# Designing an antibody against a cold shock domain protein

The target is a cold shock domain-containing protein from a Chloroflexota bacterium.

Target sequence: MLLVSPRSATMLRVVNLPSRTDRATCRSLFGKRLEVPVTTGTIKKVVADRGFGFIAAEDAKEYFFHRGGLDSSLDFDRLTGGERVEFEIEASAKGPRANRVRSA

Starting antibody Fv, numbered sequentially along each chain: VH: EVQLVESGGGLIQPGGSLRLSCVVSGFTISKREMSWIRQAPGKGLEWVSVIFSDDDTYYADSVKGRFTISRDSSQNTLYLQMNSLRAEDTAVYYCARENYKGIAWGQGTLVTVSS VL: DIQMTQSPSPLSASVGDRVTITCQASQDLYGSRNWYQQKPGKAPKLLIHDATTLQAGVPSRFSGSGSGTDFTFTISSLQPEDIATYYCQQLDYLHSTFGGGTKVEIK

Structure prediction before any mutation:
Amino acid sequence: MLLVSPRSATMLRVVNLPSRTDRATCRSLFGKRLEVPVTTGTIKKVVADRGFGFIAAEDAKEYFFHRGGLDSSLDFDRLTGGERVEFEIEASAKGPRANRVRSA
Amino acid sequence: EVQLVESGGGLIQPGGSLRLSCVVSGFTISKREMSWIRQAPGKGLEWVSVIFSDDDTYYADSVKGRFTISRDSSQNTLYLQMNSLRAEDTAVYYCARENYKGIAWGQGTLVTVSS
Amino acid sequence: DIQMTQSPSPLSASVGDRVTITCQASQDLYGSRNWYQQKPGKAPKLLIHDATTLQAGVPSRFSGSGSGTDFTFTISSLQPEDIATYYCQQLDYLHSTFGGGTKVEIK
């Protein structure tokens, strides 16, 4: 039924669960890289003096981001809230985090 | 020049109330993250409370339910209402703007809670 | 809450010694790690922000390093005016937390 690329990942013979793909993505032994989960959202809150903020994502979750997790397409000092962004979901002991946050 | 000037400290009996004020010049506190930090005599620094730009507030467990942080943007003044004071609340209280590139501190106001 | 464990708690050293103070966070930090100097009767003075960046006017004998949960503050050659208590702080989360402090004394 499904077409599988000859380059399918072998370290992660994993069926993706609805909430995330958190196992460290490994390079495929047979084919395509498994991709880190990516989603989109809108910057909801910027705590300017603290260098962090929060994203209201399209999956109805709120994601923490730190200024060090922004891609070069964004300048933390120019964020005000309402910016459309795309980001990678990162596992964290304190809850969901966004990394590689970029303009969408 | 940035200045933060705390006032309202003094000697109070346990169970009493005080309101601390912090008058700010050099920046506008509306829509800013402002904090209170305290230091008991001979002890370390302890975060007490923060008010965020959207007016969300957070408190240390040791003061939760007794202290209230607020601000008056028209007077550029931060407040800490302290109720049900205890001896362990004795400290110098600092008003602060905590910034990841640097922090502005006031000089502090002493609160002494003693019979 | 993120706990900040600072060591050594008291520290005695001679003038000219290299002094190292360590701070350990209970969870990984991104980079908002500050170091303060406090002299008796004075408010704390920020020396280093973001783990490694010296504040303007701070002597170059002061430095910071580290990442993740562990970071250090170093005085390369202790001077008499460096007698003070030093605090680490994190600001990566909703509220800040401070280490317990390290009193540096000249022996």
């Amino acid at each position: 039924m499904l077409l599988v690329s000859p380059r399918s990942a072998t370290m992660l013979r994993v069926v993706n669960l609805p909430s995330r793909t958190d196992r460290a993505t490994c390079r495929s032994l047979f084919g395509k890289r498994l991709e880190v989960p990516v989603t989109t959202g809108t910057i909801k809150k910027v705590v300017a003096d603290r260098g962090f903020g929060f994203i209201a994502a399209e999956d109805a979750k709120e994601y923490f981001f730190h200024r060090g997790g922004l891609d070069s397409s964004l300048d933390f000092d120019r964020l005000t809230g309402g910016e459309r962004v795309e980001f990678e979901i990162e596992a964290s002991a304190k809850g969901p985090r966004a990394n590689r946050v970029r303009s969408a | 020049e940035v200045q933060l000037v705390e006032s309202g400290g003094g000697l109070i009996q346990p169970g009493g109330s005080l309101r601390l004020s912090c008058v700010v010049s050099g920046f506008t506190i509306s829509k800013r993250e402002m904090s209170w930090i305290r230091q008991a005599p001979g002890k370390g620094l302890e975060w007490v409370s923060v008010i965020f730009s959207d007016d969300d507030t957070y408190y240390a467990d040791s003061v939760k339910g007794r202290f209230t942080i607020s601000r008056d943007s028209s007077q550029n003044t931060l407040y800490l209402q302290m109720n049900s004071l205890r001896a362990e609340d004795t400290a110098v209280y600092y008003c602060a703007r905590e910034n990841y590139k640097g922090i502005a501190w006031g000089q502090g106001t002493l609160v002494t809670v003693s019979s | 809450d993120i706990q900040m464990t600072q060591s050594p708690s008291p520290l005695s050293a001679s003038v000219g010694d290299r002094v190292t103070i360590t701070c350990q966070a209970s969870q990984d930090l991104y980079g908002s790690r500050n170091w303060y100097q406090q002299k008796p009767g004075k408010a704390p003075k920020l020396l280093i922000h973001d783990a490694t960046t010296l504040q303007a006017g701070v002597p170059s004998r002061f430095s910071g390093s580290g990442s993740g949960t562990d970071f250090t503050f170093t005085i390369s050659s202790l001077q008499p005016e460096d007698i003070a208590t030093y605090y680490c702080q994190q600001l990566d989360y909703l509220h800040s937390t401070f280490g317990g402090g390290t009193k540096v004394e000249i022996k």

All structures and binding effects here are computed predictions that have not been tested in the lab.

1. What does VH K101->Q do? This CDR-H3 lysine forms a salt bridge with target D77. Result: predicted binding is weaker, and the starting design remains the current lead. The model cannot place the candidate reliably. Glutamine lacks the positive charge that pairs with aspartate, which may matter at this stage.

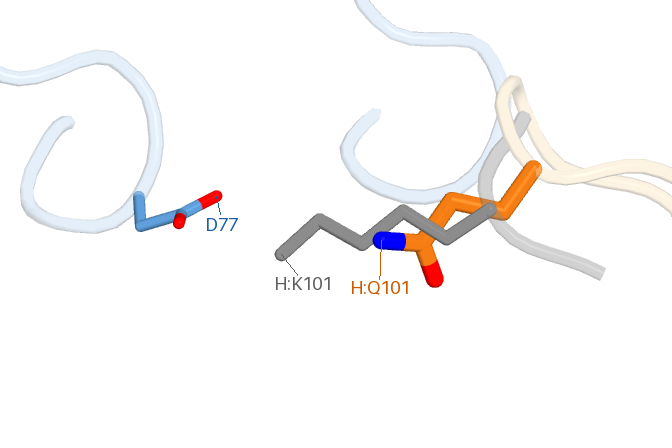
VH K101->Q overlaid on the lead's pose near target D77, with the old side chain in gray, the new one in orange and target residues in blue. Here and below, any dashes link polar atoms that lie close in one sampled model; some don't hold up in repeat predictions, and the text doesn't count them.

2. How does VH N99->Y/Y100->E fare? In CDR-H3, N99 hydrogen-bonds to target D49. Y100 pairs backbone to backbone with D49, rests against target R50, G51 and R67, and hydrogen-bonds to D77. Result: the pair is predicted to impair binding. No dependable complex emerges. Both replacements disturb the grip around D49, and their effects cannot be separated here.

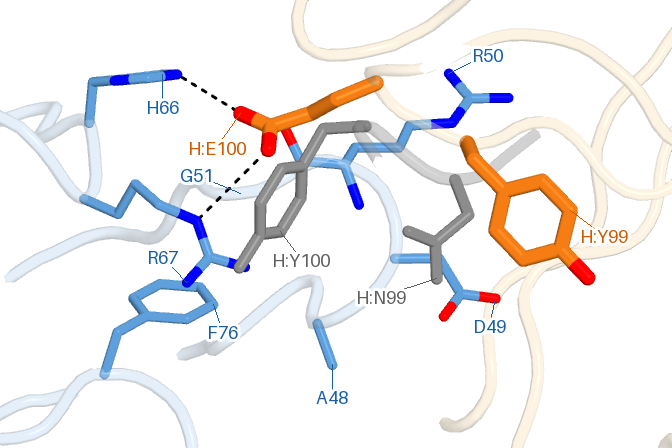
VH N99->Y/Y100->E with target residues including D49, R50, G51 and R67.

3. What about VL H95->E? This CDR-L3 histidine only grazes target R50. Result: predicted binding is stronger, and this candidate becomes the current lead. E95 makes no persistent contact, but elsewhere VH F52 now meets target F52, VH Y100 leans on target D49, and VL Y30 reaches target G68. The benefit may be indirect, perhaps because an acid suits the many basic residues on this face.

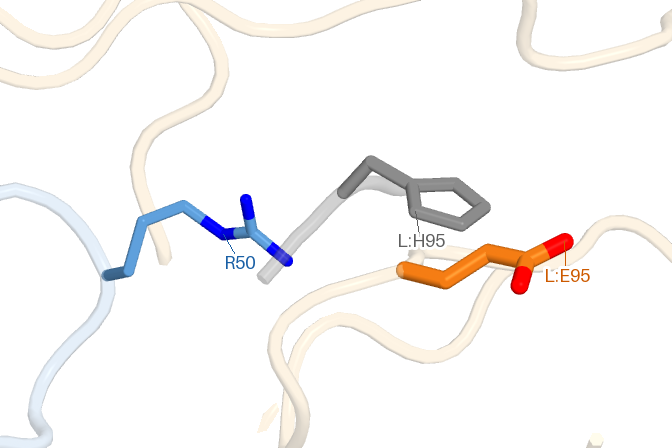
VL H95->E beside target R50.

4. What happens with VL Y93->W? This CDR-L3 tyrosine lies against target F64, hydrogen-bonds to target R97 and uses its backbone to bond with R50. Result: predicted binding is much weaker. The candidate's placement is uncertain. Tryptophan is still aromatic, but it is bulkier and lacks the hydroxyl, so it probably cannot reproduce tyrosine's mix of packing and polar contact.

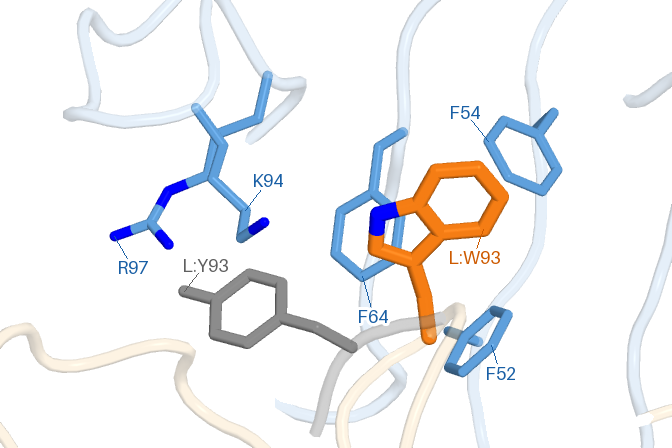
VL Y93->W overlaid on the lead's pose, with target F52, F54, F64, K94 and R97.

5. How does VL S32->R affect the interface? The CDR-L1 serine hydrogen-bonds to target H66 and R67. Result: the replacement is predicted to impair binding severely. Modeling yields no trustworthy arrangement. A long, positive side chain probably crowds a spot that fits serine, and it may also repel R67.

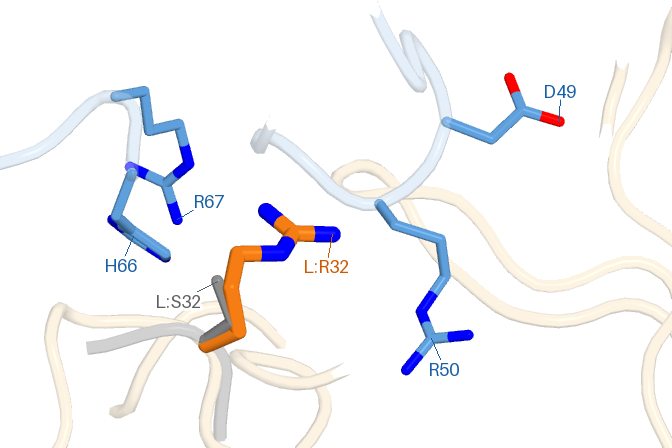
VL S32->R overlaid on the lead's pose, with target D49, R50, H66 and R67.

6. What does VL Y30->Q change? The CDR-L1 tyrosine sits against target H66, G68 and R97, and hydrogen-bonds to R97. Result: predicted binding is weaker. Glutamine still touches G68 and R97 and finds a hydrogen bond to target N99, but it loses H66 and the bond to R97. VH D54 and D56 also lose contacts with target K45. A flexible amide seems to cover this patch less well than a broad ring.

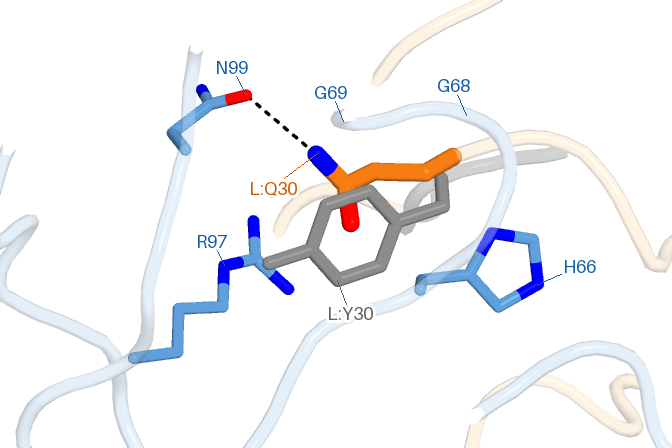
VL Y30->Q with target H66, G68, R97 and N99, the old binder overlaid on the new pose.

7. What follows from VH R97->H? This CDR-H3 arginine forms a salt bridge with target D49. Result: the model predicts far weaker binding. It gives no reliable geometry for the complex. Histidine is shorter and mostly neutral, so it is unlikely to keep the bridge, and it may also support the loop differently.

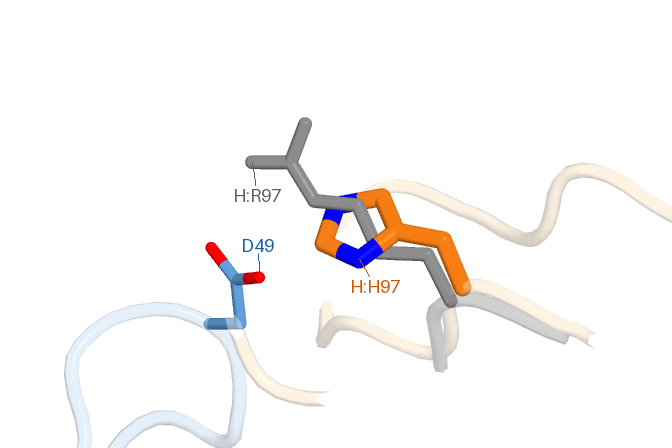
VH R97->H overlaid on the lead's pose near target D49.

8. What about VL D50->N/L94->S? D50 in CDR-L2 forms a salt bridge with target R67. L94 in CDR-L3 nestles against target F52 and F54, while its backbone bonds to R50. Result: together they are predicted to impair binding greatly. The candidate cannot be positioned with confidence. It gives up both a charge pair and a hydrophobic side chain, and either loss could be responsible.

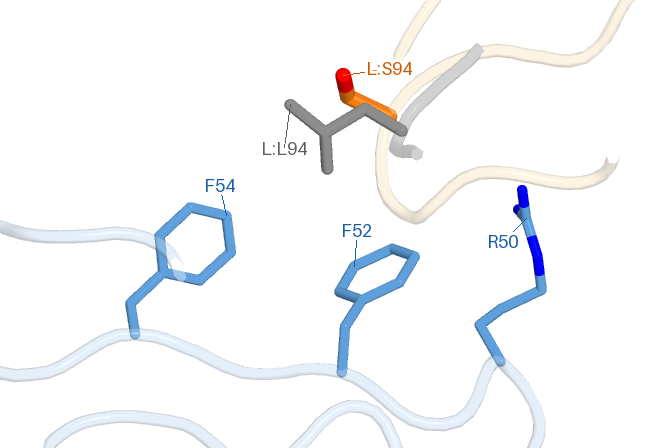
VL L94->S overlaid on the lead's pose, with target R50, F52 and F54.

9. How does VL D50->Y fare? The aspartate's partner is again target R67. Result: predicted binding is much weaker. No well-defined complex is found. Aromatic rings can stack with arginine, but this position appears to need a compact negative charge.

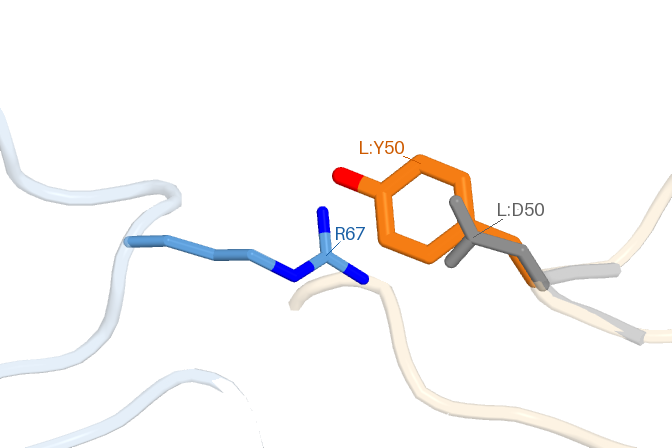
VL D50->Y overlaid on the lead's pose near target R67.

10. What does VH V50->E/E98->W do? In the current lead, V50 in CDR-H2 just brushes target R50, and E98 in CDR-H3 makes only glancing contact with target D49 and R50. Result: the combination is predicted to impair binding. Both new side chains lie against R50, and E50 forms a salt bridge with it. However, VH R97 and N99 lose their polar links to target D49, and VH D54 no longer rests on target K45. The new contacts apparently do not repay those losses.

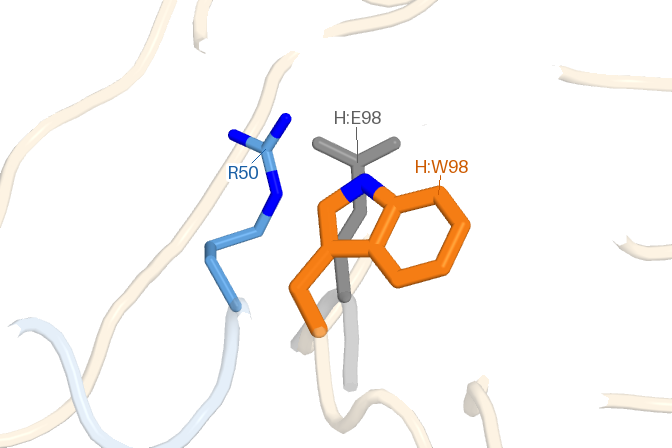
VH E98->W beside target R50.

11. What happens with VL L94->P? The leucine contacts target F52 and F54 and makes a backbone hydrogen bond to R50. Result: predicted binding is far stronger, making this the current lead, with VL H95->E retained. Proline keeps only the F52 contact, but VL I2 now reaches target K94, and VL Q27 touches target A93 and bonds to the K94 backbone. Proline restricts the backbone and may hold CDR-L3 in a shape that seats VL better. The salt bridge from VH K101 to target D77 disappears, so it seems dispensable in this setting.

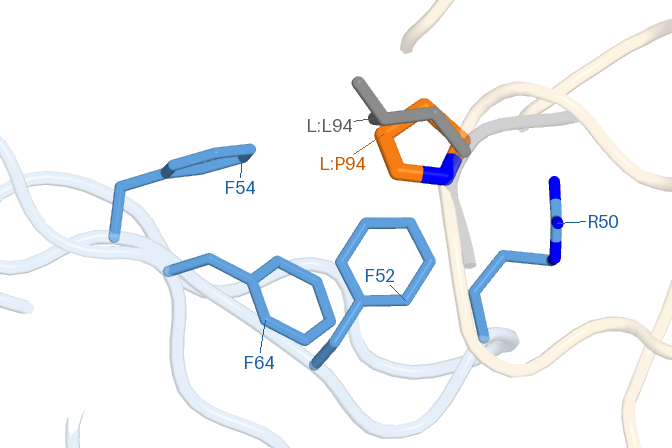
VL L94->P with target R50, F52, F54 and F64.

12. How does VH E98->D/VL Y30->D affect binding? VH E98 now forms a salt bridge with target R50. VL Y30 spreads across target H66, G68, R97 and N99, hydrogen-bonding to the last two. Result: predicted binding is much weaker. The model settles on no credible placement. Shortening the VH acid may put R50 out of reach, and removing the VL ring sacrifices a wide contact surface, but neither effect is isolated.

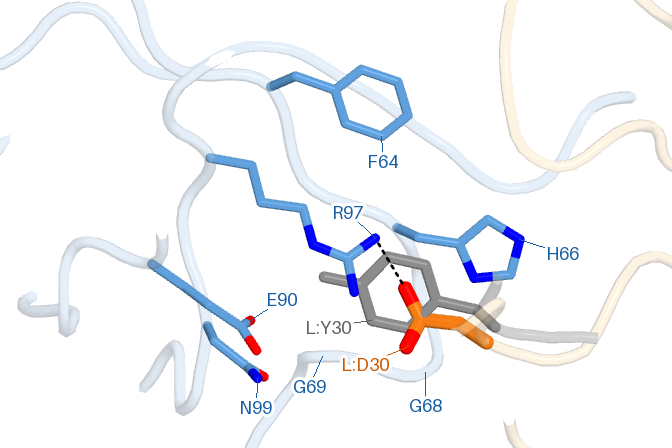
VL Y30->D with target residues including H66, G68, R97 and N99.

13. What about VH D54->Y/VL D50->S? VH D54 in CDR-H2 forms a salt bridge with target K45, and VL D50 forms one with target R67. Result: these replacements are predicted to impair binding sharply. Y54 lies along K45 and bonds to the backbone of target V46, while S50 has no lasting contact. Both charge pairs are gone, as are the bridges from VH R97 and E98 to target D49 and R50. This fits a need for an acid at VL 50, though VH Y54 may share the blame.

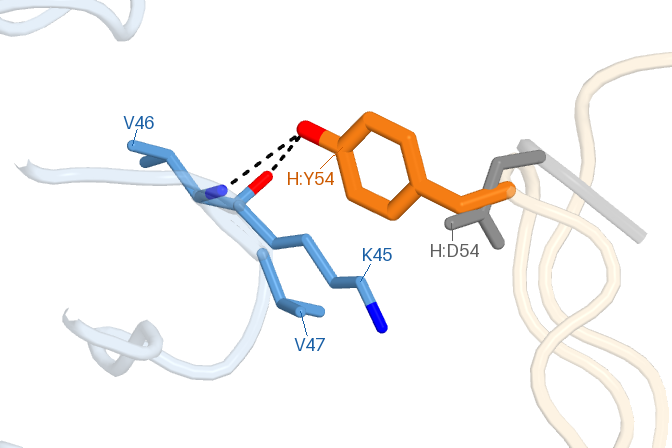
VH D54->Y with target K45, V46 and V47.

14. What does VL Y30->L change? The tyrosine covers target H66, G68, R97 and N99, with hydrogen bonds to R97 and N99. Result: predicted binding is weaker. Leucine touches only H66 and R97 and makes no hydrogen bonds, and VL L91 loses its backbone bond to target R50. Taken with the glutamine candidate, this suggests the site benefits from both tyrosine's ring and its hydroxyl.

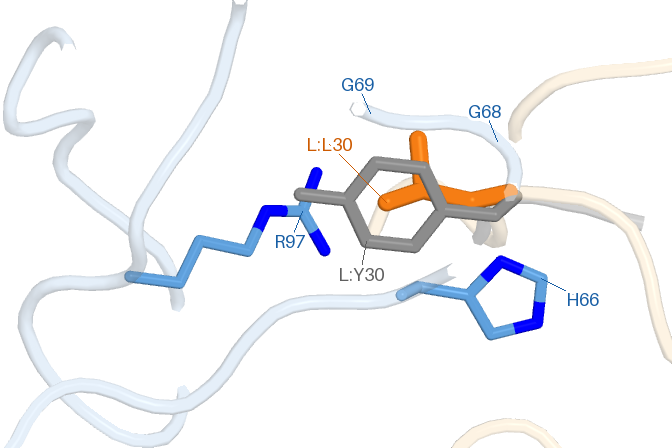
VL Y30->L with target H66, G68, G69 and R97, the old binder overlaid on the new pose.

15. How does VH E33->V/VL G31->D fare? VH E33 in CDR-H1 touches target V47 but sits near the like-charged target D49. VL G31 in CDR-L1 has no consistent contact. Result: the pair is predicted to improve binding, and both replacements join the current lead. V33 fits against target D49 and R50 and bonds to D49 through its backbone, while D31 lightly contacts target H66 and R67. The gain comes despite VH R97 losing its bridge to D49. Relief of charge repulsion is a plausible reason, but the added acid near R67 could also contribute.

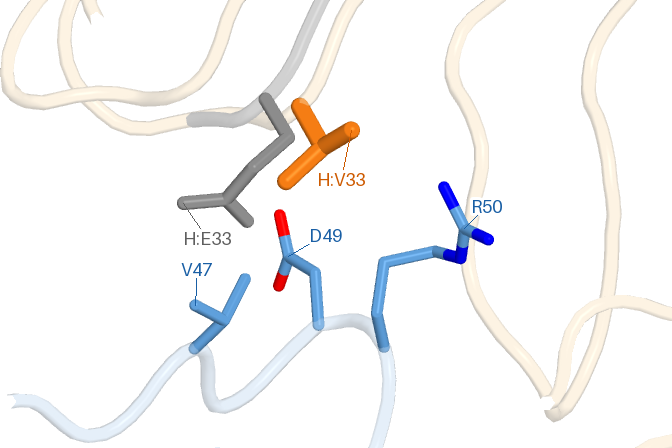
VH E33->V with target V47, D49 and R50.

16. What follows from VH Y100->K? The tyrosine pairs backbones with target D49 and lies across D49, R50, G51 and R67. Result: predicted binding is weaker. Lysine keeps the backbone pairing and bonds to the backbone of target A48, but it brings a positive charge close to R67. VL D31 gains a salt bridge with R67, while VH V33 loses its hold on D49. The loss of the ring's packing probably contributes, perhaps along with repulsion.

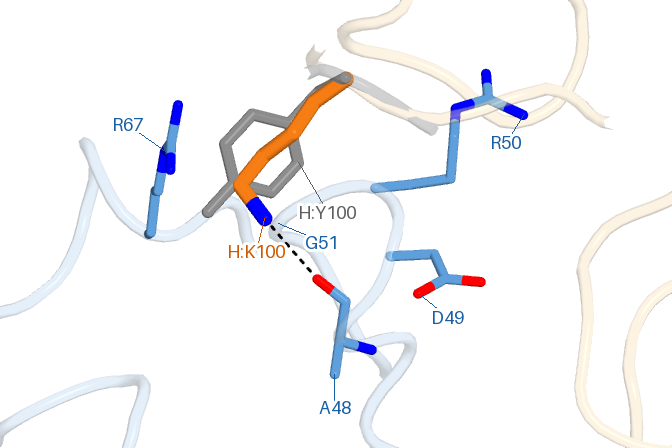
VH Y100->K with target A48, D49, R50, G51 and R67, the old binder overlaid on the new pose.

17. And VH Y100->E? The same tyrosine spans target D49, R50, G51 and R67. Result: this replacement is also predicted to impair binding. Glutamate makes only faint contact with D49, and VH V33 again loses its backbone bond there. Since either charge does worse than tyrosine, the ring's shape and surface seem to be what counts.

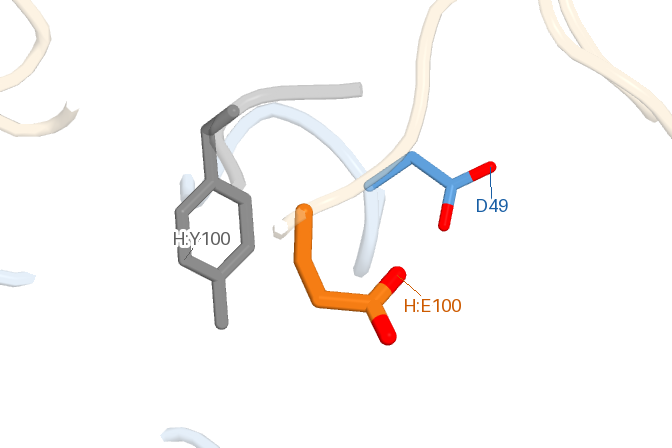
VH Y100->E near target D49, the old binder overlaid on the new pose.

18. What does VH F52->L/Y100->K do? F52 in CDR-H2 rests on target V47 and F52, and Y100 covers target D49, R50, G51 and R67. Result: predicted binding is essentially unchanged, and the current lead stays. L52 keeps both hydrophobic partners, K100 only skims D49 and R67, and VL D31 forms a salt bridge with R67. Because lysine alone does worse, leucine appears to offset its cost, though the contacts do not show how.

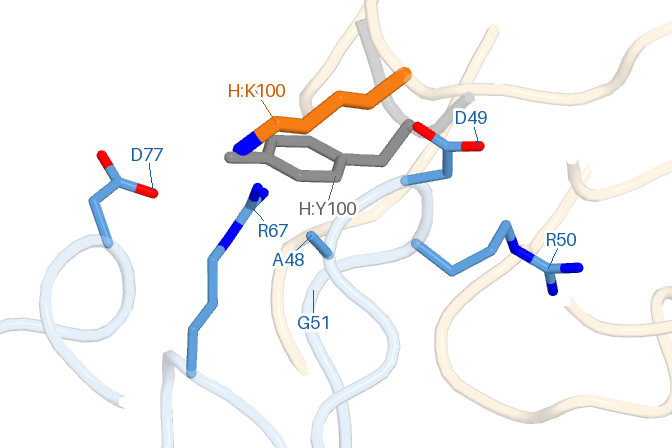
VH Y100->K with target residues including D49, R50, R67 and D77.

The best design overall is candidate 15, which carries VH E33->V and VL G31->D/L94->P/H95->E. Its predicted binding is far stronger than that of the starting design, and its interface is modeled with confidence.

Final sequence: VH: EVQLVESGGGLIQPGGSLRLSCVVSGFTISKRVMSWIRQAPGKGLEWVSVIFSDDDTYYADSVKGRFTISRDSSQNTLYLQMNSLRAEDTAVYYCARENYKGIAWGQGTLVTVSS VL: DIQMTQSPSPLSASVGDRVTITCQASQDLYDSRNWYQQKPGKAPKLLIHDATTLQAGVPSRFSGSGSGTDFTFTISSLQPEDIATYYCQQLDYPESTFGGGTKVEIK

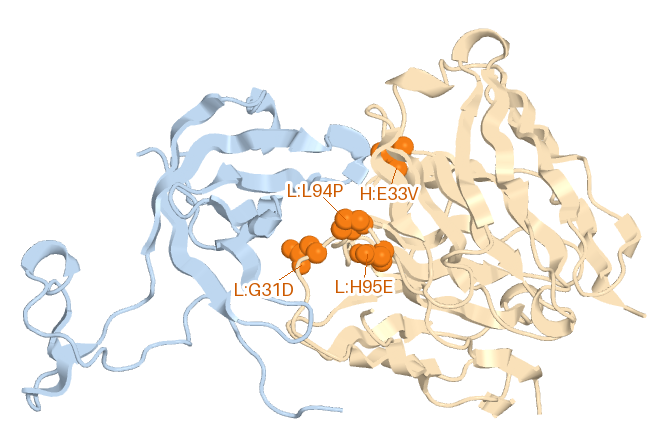
The final complex, with the target in pale blue, the binder in pale orange and the side chains that differ from the start as orange spheres.

The predictions favor a binder that grips target D49 and R50 closely. VH Y100 provides an aromatic surface there, VH N99 a hydrogen bond, and VH V33 a small, neutral neighbor. VH R32 pairs with D49 in the final model, and VH E98 pairs with R50. Arginine also remains preferable to histidine at VH 97, although its own salt bridge does not persist.

The target's other basic residues call for well-placed acids. The evidence is strongest for VL D50 opposite target R67, since every candidate lacking it has much weaker predicted binding. In the final model, VH D54 and D56 also pair with target K45, and VL E95 with target K94.

Tyrosines at VL 30 and 93 combine packing with hydrogen bonds around target F64, H66 and R97, and a small polar serine suits VL 32. Target F52 is met by hydrophobic side chains at VH 52 and VL 94, where proline gives the standout predicted gain. The models argue against swapping the interface tyrosines, neutralizing VL D50, putting positive charge beside target R67, or adding contacts at the expense of the hold on target D49.